How does an antibody cover a helical surface that is greasy in one place and charged right beside it? This site on the PTS lactose/cellobiose transporter subunit IIA, from the Terrabacteria group, sets exposed phenylalanines among small residues and polar amides, with glutamates nearby. A binder has to bury the rings without stranding the polar groups away from water.

The target sequence: MADQAGSVEELANPPYEAVSFQIISFAGTAKSCYLEAIECAKRGEDPNELIEQGDEAFRAASEAHHQALQMEAQGTLGCGLLLIHAETILISAETIKGLLPTIVELAER

The starting antibody Fv: VH: QVQLVQSGAEVKKPGASVKVSCKAFGYTFTHHNIHWVRQAPGQGLEWVGWINPHEGITNYAQKFQGRVTMTRDTSISTAYMELSRLRSDDTAVYYCARGHQKNLALDIWGQGTMVTVSS VL: DIQMTQSPSSVSASVGDRVTIACRASESIRKYLNWYQQRPGKAPQLLIYAASKLQSGVPSRFSGSGSGTDFTLTINSLQPEDFATYYCQQSYNLAYTFGGGTKLEIK

Predicted structure:
Amino acid sequence: MADQAGSVEELANPPYEAVSFQIISFAGTAKSCYLEAIECAKRGEDPNELIEQGDEAFRAASEAHHQALQMEAQGTLGCGLLLIHAETILISAETIKGLLPTIVELAER
Amino acid sequence: QVQLVQSGAEVKKPGASVKVSCKAFGYTFTHHNIHWVRQAPGQGLEWVGWINPHEGITNYAQKFQGRVTMTRDTSISTAYMELSRLRSDDTAVYYCARGHQKNLALDIWGQGTMVTVSS
Amino acid sequence: DIQMTQSPSSVSASVGDRVTIACRASESIRKYLNWYQQRPGKAPQLLIYAASKLQSGVPSRFSGSGSGTDFTLTINSLQPEDFATYYCQQSYNLAYTFGGGTKLEIK
């Protein structure tokens, strides 16, 4: 692995790359679902199906995050801007999820 | 009306490169990924990769790593796929498709671009 | 990569029949399984996403089920326009993969 890491043409992808893309994908999906659910509530439409879809995506993002924690505990994860970006999107989705009941209640007034 | 419109058919010789374009209409181009999927004559669907138009981040199928490059121009809402070192088994219809962020499904497909690689 | 295995590879049926197509993933993909219909000479069209959710505009005679590794597409009361090839596809892993397809032909 060290020999391959020294070659520009044969540089391996960072070990965190795959799990980072999974977090980005699923957290992004959760966030998109939650934001659309808020729009449904604003129109007086039932947001629950979109909330459930968002929660499923959030669970998938959380599973990927857990895999990254396991890799770090074994010293195989590494760190780079892509992983940091993934974690910021996860936190953003989690924050919206936590506020969602309040925002929906306010939208329905 | 939401649609993806692709560039026209291409005929290429082995060893050449091809660049296919995919222009998006009727939605915010940067809000969803663009995937590329190919289909050889009489065969099934094969995923080539995706690009995130907002950030330019790409992910390619292992089979195409090193030969495919996906790019975009957000000013004209257009994605591109370039495949290099063509060989006869790259003959296929190449589709672009929108990967909708809310469900990760390919919900809008372009009409397809036939790429023929022959001597 | 996650392997997607579709069965059968082809099926002959009559208008009005009920058809079931199977798709198996090599590892759990939760519910991130999509179904597409491709008519001859046309681009694929999304039928079902998240294993069981109908895409807007898709007739209710189409239904999907399953989670984890085993999934099915069911078409109740086949119509002439349903004779096409059907593909499953996983969107759980960042490297999307398709099943081999199932060609539905008129008997």
């Amino acid at each position: 692995m060290a020999d391959q890491a020294g070659s520009v043409e044969e540089l391996a992808n960072p070990p965190y790359e795959a799990v980072s893309f999974q977090i980005i994908s699923f957290a992004g999906t959760a966030k998109s679902c939650y934001l659309e659910a808020i729009e449904c509530a604003k129109r007086g439409e039932d947001p629950n199906e979109l909330i459930e879809q968002g929660d499923e995506a959030f669970r998938a993002a959380s599973e990927a995050h857990h895999q990254a924690l396991q890799m770090e505990a074994q010293g195989t994860l590494g760190c780079g801007l892509l992983l940091i970006h993934a974690e910021t999107i996860l936190i953003s989705a989690e924050t919206i999820k936590g506020l969602l009941p309040t925002i929906v209640e306010l939208a329905e007034r | 009306q939401v649609q993806l419109v692709q560039s026209g058919a291409e005929v290429k010789k082995p060893g050449a490169s091809v660049k296919v374009s995919c222009k998006a209409f009727g939605y915010t181009f940067t809000h969803h990924n663009i995937h590329w999927v190919r289909q050889a004559p009489g065969q099934g669907l094969e995923w080539v990769g995706w690009i995130n138009p907002h950030e330019g981040i790409t992910n390619y199928a292992q089979k195409f790593q090193g030969r495919v490059t996906m790019t975009r121009d957000t000013s004209i809402s257009t994605a591109y796929m370039e495949l290099s070192r063509l060989r006869s088994d790259d003959t296929a219809v190449y589709y672009c498709a929108r990967g909708h962020q809310k469900n990760l499904a390919l919900d809008i497909w372009g009409q397809g671009t036939m790429v023929t690689v022959s001597s | 990569d996650i392997q997607m295995t579709q069965s059968p590879s082809s099926v002959s049926a009559s208008v009005g029949d009920r058809v079931t197509i199977a798709c198996r993933a090599s590892e759990s993909i939760r519910k991130y399984l999509n179904w597409y219909q491709q008519r001859p000479g046309k681009a694929p069209q999304l039928l079902i996403y998240a294993a069981s959710k109908l895409q807007s505009g898709v007739p209710s005679r189409f239904s999907g089920s399953g989670s984890g590794t085993d999934f099915t597409l069911t078409i109740n009361s086949l119509q002439p326009e349903d004779f096409a090839t059907y593909y499953c596809q996983q969107s759980y892993n960042l490297a999307y993969t398709f099943g081999g397809g199932t060609k539905l032909e008129i008997k």

Every structure and binding effect described here is computed, and nothing has been measured. Residues are numbered sequentially along each chain, not by an antibody convention. Each mutant is built on, and compared with, the working design, meaning the best one so far.

Versus the working design, heavy-chain L104I is predicted to bind far worse. This CDR-H3 leucine rests against target F26, whereas the mutant cannot be placed reliably on the target. Isoleucine has the same volume but branches nearer the backbone, so the likely problem is shape. Leucine stays.

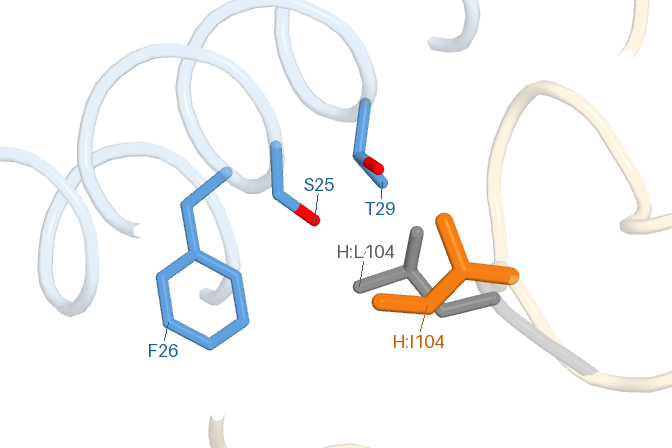
Heavy-chain L104I laid onto the earlier design's pose, with the old side chain gray, the new one orange, and target S25, F26 and T29 blue. Dashes in these pictures mark polar contacts in a single prediction; the text counts only contacts that most of the models share.

The bottom line on heavy-chain K102R + light-chain Y32W is improved predicted binding. In CDR-H3, the lysine's salt bridge to target E36 gives way to an arginine lying along S32, C33 and E36, while the backbone hydrogen bond to target Q53 persists. In CDR-L1, tyrosine covers target F26 and A60, and tryptophan covers F26, E56 and A57. Broader side chains plausibly bury more surface, although some neighbouring contacts are lost and neither edit can be credited alone. Both are carried forward.

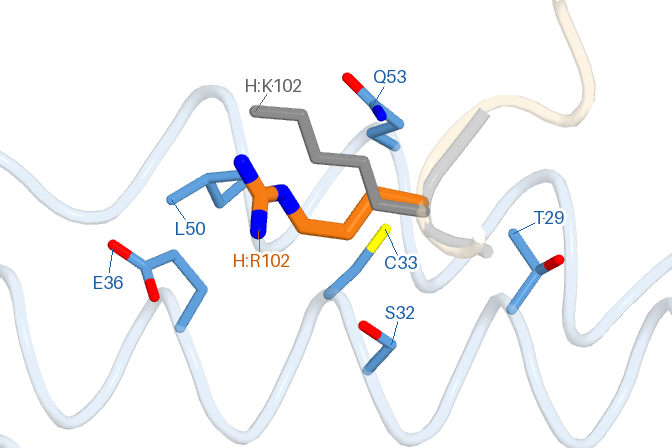
Heavy-chain K102R with target T29, S32, C33, E36, L50 and Q53.

Introducing light-chain S91I is expected to raise binding to the target. Serine and isoleucine alike only graze target F26 from this CDR-L3 position. Elsewhere, heavy-chain L104 gains contact with target S25 and light-chain W32 with target A60, while light-chain L94 loses a backbone hydrogen bond to target Q22. Isoleucine may act indirectly, by bracing its neighbours. It joins the working design.

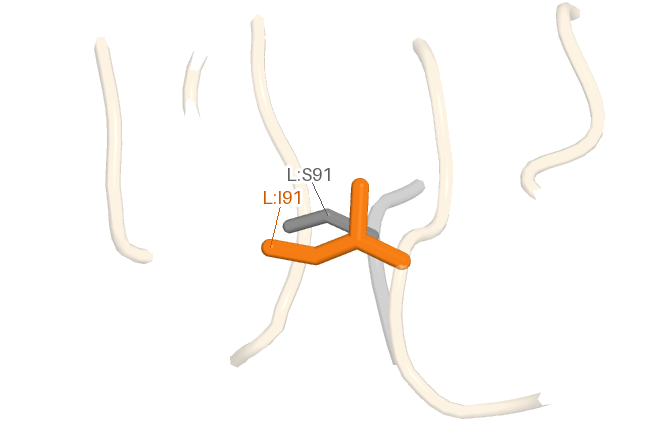
Light-chain S91I, with no target residue close enough to be drawn.

The binder with light-chain L94A is predicted to outbind the working design. Leucine in CDR-L3 presses on target F21, whereas alanine just brushes A18, F21 and Q22. Heavy-chain Q101 trades a hydrogen bond to target S32 for one to the backbone of G28, and light-chain R30 settles against target E63. Removing bulk perhaps lets the whole Fv seat better. Alanine is kept.

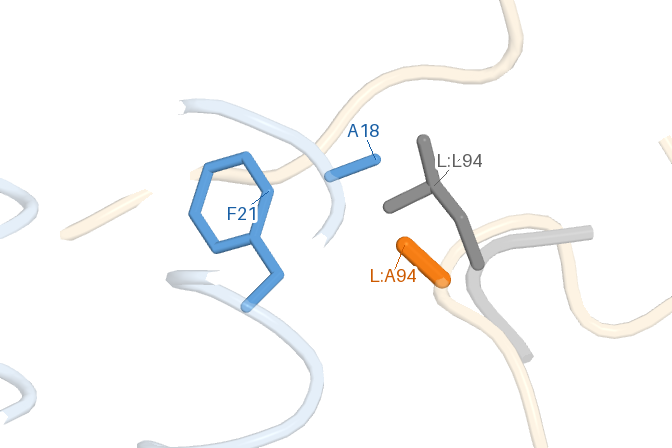
Light-chain L94A with target A18 and F21.

Versus the working design, light-chain I91Y binds about equally well in the prediction. Tyrosine makes real contact with target F26, which isoleucine hardly reaches. Heavy-chain L104 picks up target T29, and light-chain K53 forms a salt bridge with target E56. However, packing is lost between light-chain W32 and target A57, and between light-chain R30 and target E63. Gains and losses may cancel, and isoleucine stays.

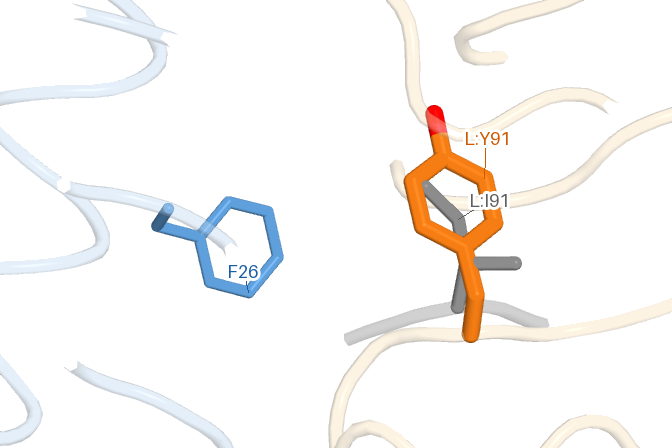
Light-chain I91Y with target F26.

For light-chain Y92F, the bottom line is that predicted binding is essentially unaffected. Removing the hydroxyl from this CDR-L3 residue costs a hydrogen bond to target E63, but the ring still meets target F26 and the backbone still bonds to Q22. The lost bond is probably worth little, as is common where water can substitute. Tyrosine is retained.

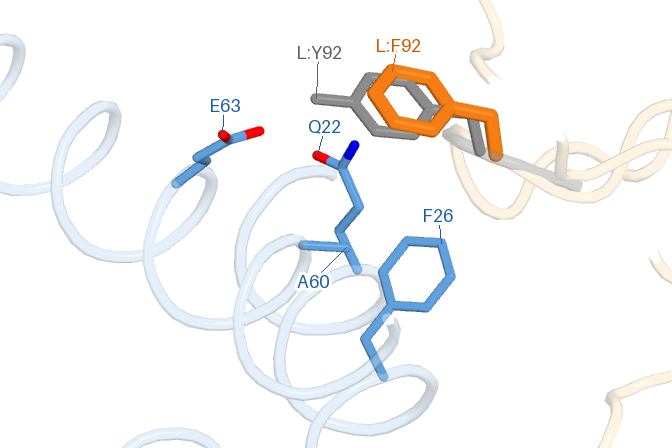
Light-chain Y92F with target Q22, F26, A60 and E63.

Introducing light-chain A94S is predicted to leave binding intact. Serine sits more snugly against target A18 and F21 than alanine does, with no evident benefit. The position seems to accept a small side chain whether or not it is polar. The working design keeps alanine.

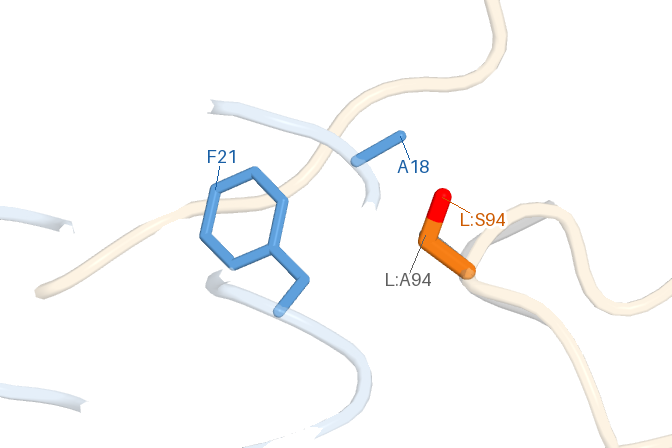
Light-chain A94S with target A18 and F21.

The binder with light-chain Y92L roughly matches the working design in computed binding. Leucine keeps the contact with target F26 but gives up both the side-chain hydrogen bond to E63 and the backbone one to Q22. Together with the phenylalanine mutant, this suggests that nonpolar cover is enough here, aromatic or not. Tyrosine again stays.

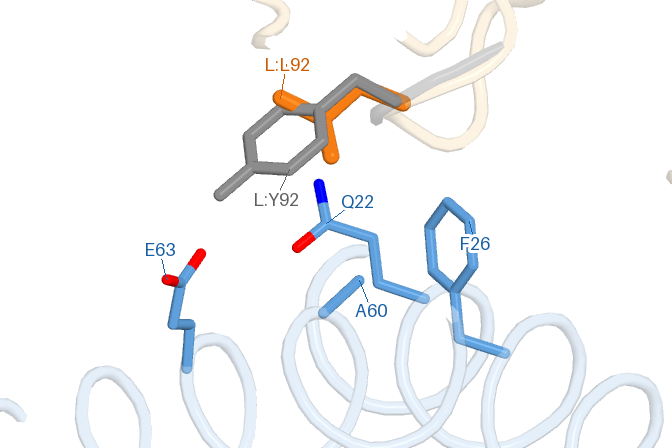
Light-chain Y92L with target Q22, F26, A60 and E63.

Versus the working design, heavy-chain I57S is expected to bind worse. The CDR-H2 isoleucine lightly touches target F21, L82 and H85, while serine holds no lasting contact. Even loose cover may help to shield this largely nonpolar patch, or isoleucine may support the shape of its loop. The edit is dropped.

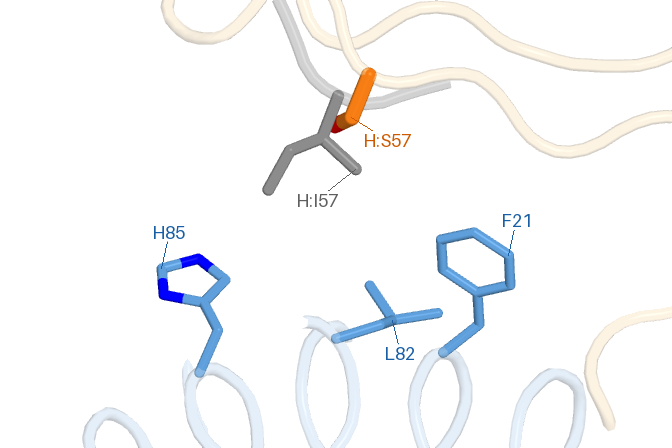
Heavy-chain I57S with target F21, L82 and H85.

The bottom line on heavy-chain E55I + N103G is much poorer predicted binding. In the working design, E55 in CDR-H2 hydrogen-bonds to target H85, and N103 in CDR-H3 skims target T29 and Q53. The mutant has no trustworthy bound arrangement from which to read new contacts. Glycine could loosen CDR-H3 and isoleucine could fit badly in CDR-H2, but the pair does not separate these possibilities. Neither is kept.

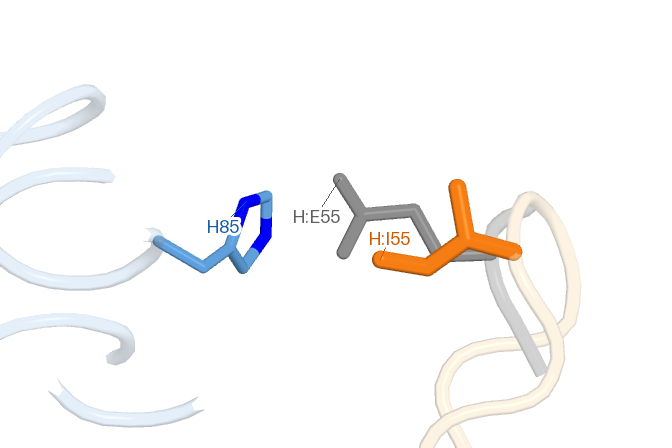
Heavy-chain E55I laid onto the earlier design's pose, with target H85.

Introducing light-chain A94I is predicted to lower binding to the target. Isoleucine lies against target A18 and F21, as serine does, so the identity of its partners does not explain the loss. Size is the likelier reason, since both leucine and isoleucine trail alanine while serine keeps pace. Alanine remains.

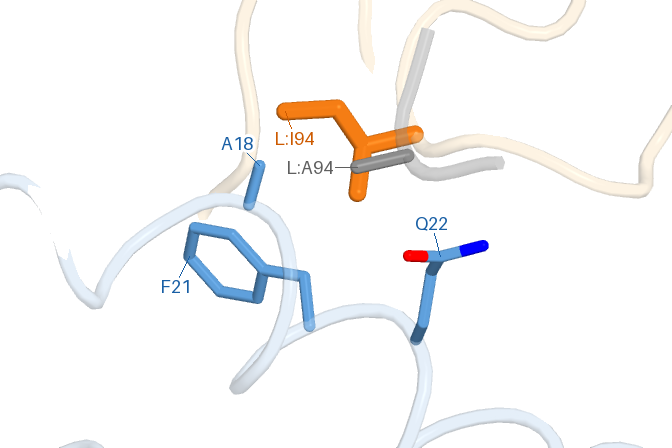
Light-chain A94I with target A18, F21 and Q22.

The binder with heavy-chain I57Q + N59D underperforms the working design by a wide predicted margin. Glutamine contacts target F21 more fully than isoleucine, and aspartate keeps the asparagine's contact with that ring. Light-chain Y96 loses its hydrogen bond to target S25, while light-chain N93 gains contact with target Q22. Placing a new amide and a charge against a phenyl ring probably carries a desolvation cost, though the blame cannot be divided. Both CDR-H2 edits are discarded.

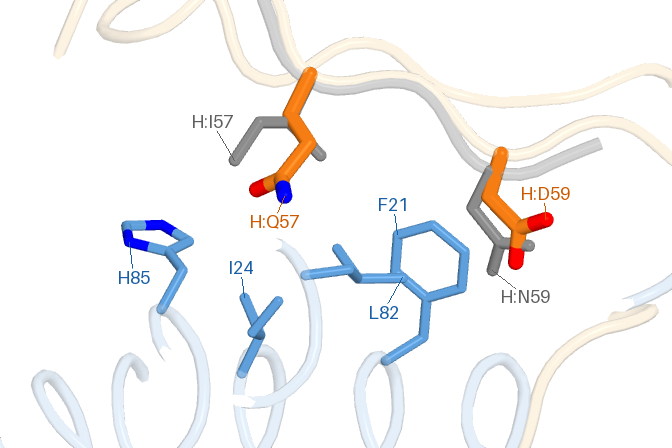
Heavy-chain I57Q + N59D with target F21, I24, L82 and H85.

Versus the working design, heavy-chain W50L is modelled as binding about equally well. The CDR-H2 tryptophan leans on target F21, and leucine finds no consistent partner. Heavy-chain Q101 also loses its hydrogen bonds to target G28 and T29, and heavy-chain L104 its contact with target S25. The contacts do not explain why this costs so little. Tryptophan stays.

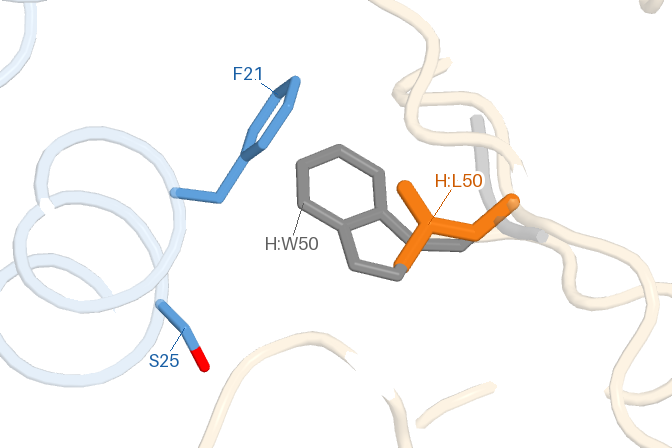
Heavy-chain W50L with target F21 and S25.

For heavy-chain E55L, the bottom line is little change in predicted binding. Leucine cannot make the glutamate's hydrogen bond to target H85 and scarcely touches it, but heavy-chain I57 now rests on that histidine, perhaps compensating. This tolerance casts suspicion on heavy-chain N103G in the earlier pair, without settling the matter, because leucine and isoleucine need not behave alike. Glutamate is retained.

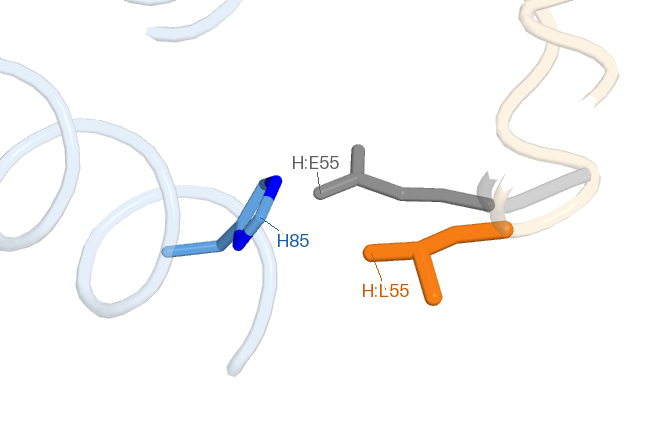
Heavy-chain E55L with target H85.

Introducing heavy-chain Q101Y is expected to lower binding to the target. The CDR-H3 glutamine lies over target G28 and S32 and hydrogen-bonds to the backbone of G28. Tyrosine keeps the S32 contact and the bond from its own backbone to target T29, but leaves G28 and bonds to target E36. Meanwhile, heavy-chain R102 loses its packing against target S32 and E36. The ring probably fits the hollow over the glycine less well and displaces the arginine, so glutamine stays.

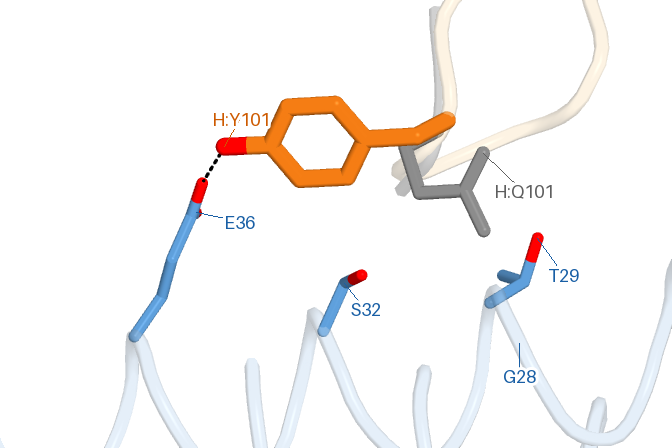
Heavy-chain Q101Y with target G28, T29, S32 and E36.

The best design overall carries heavy-chain K102R and light-chain Y32W + S91I + L94A. It is predicted to bind far better than the start, through a confidently modelled interface.

Its sequence: VH: QVQLVQSGAEVKKPGASVKVSCKAFGYTFTHHNIHWVRQAPGQGLEWVGWINPHEGITNYAQKFQGRVTMTRDTSISTAYMELSRLRSDDTAVYYCARGHQRNLALDIWGQGTMVTVSS VL: DIQMTQSPSSVSASVGDRVTIACRASESIRKWLNWYQQRPGKAPQLLIYAASKLQSGVPSRFSGSGSGTDFTLTINSLQPEDFATYYCQQIYNAAYTFGGGTKLEIK

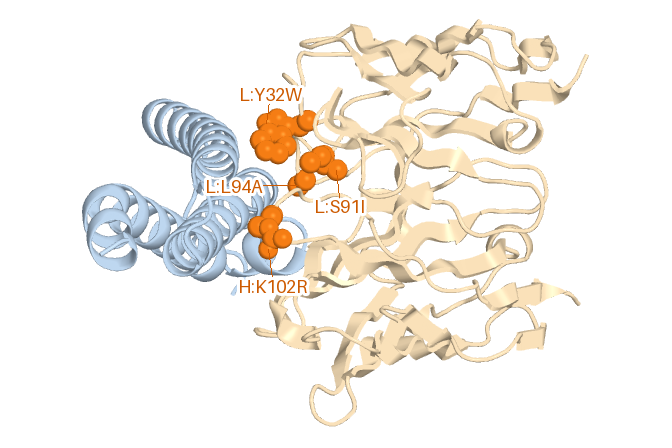
The whole final complex, with the target pale blue, the binder pale orange and the side chains that differ from the start as orange spheres.

What, then, does this target want? Around target F26, the predictions favor nonpolar cover from heavy-chain L104, light-chain W32 and an aromatic residue or leucine at light-chain 92, backed by isoleucine or tyrosine at light-chain 91. From target G28 to E36, they favor the slender amide of heavy-chain Q101 beside R102, whose advantage is seen only together with light-chain W32. Light-chain Y96 and R30 add polar contacts to target S25 and E63, though neither is varied.

Around target F21, the predictions favor hydrophobic isoleucine at heavy-chain 57, neutral asparagine at heavy-chain 59 and a small residue at light-chain 94, while heavy-chain 50 and 55 each tolerate leucine. They argue against bulky aliphatic residues at light-chain 94 and, in the heavy chain, against isoleucine at 104, tyrosine at 101, the E55I + N103G pair, and added polarity in the CDR-H2 residues facing target F21.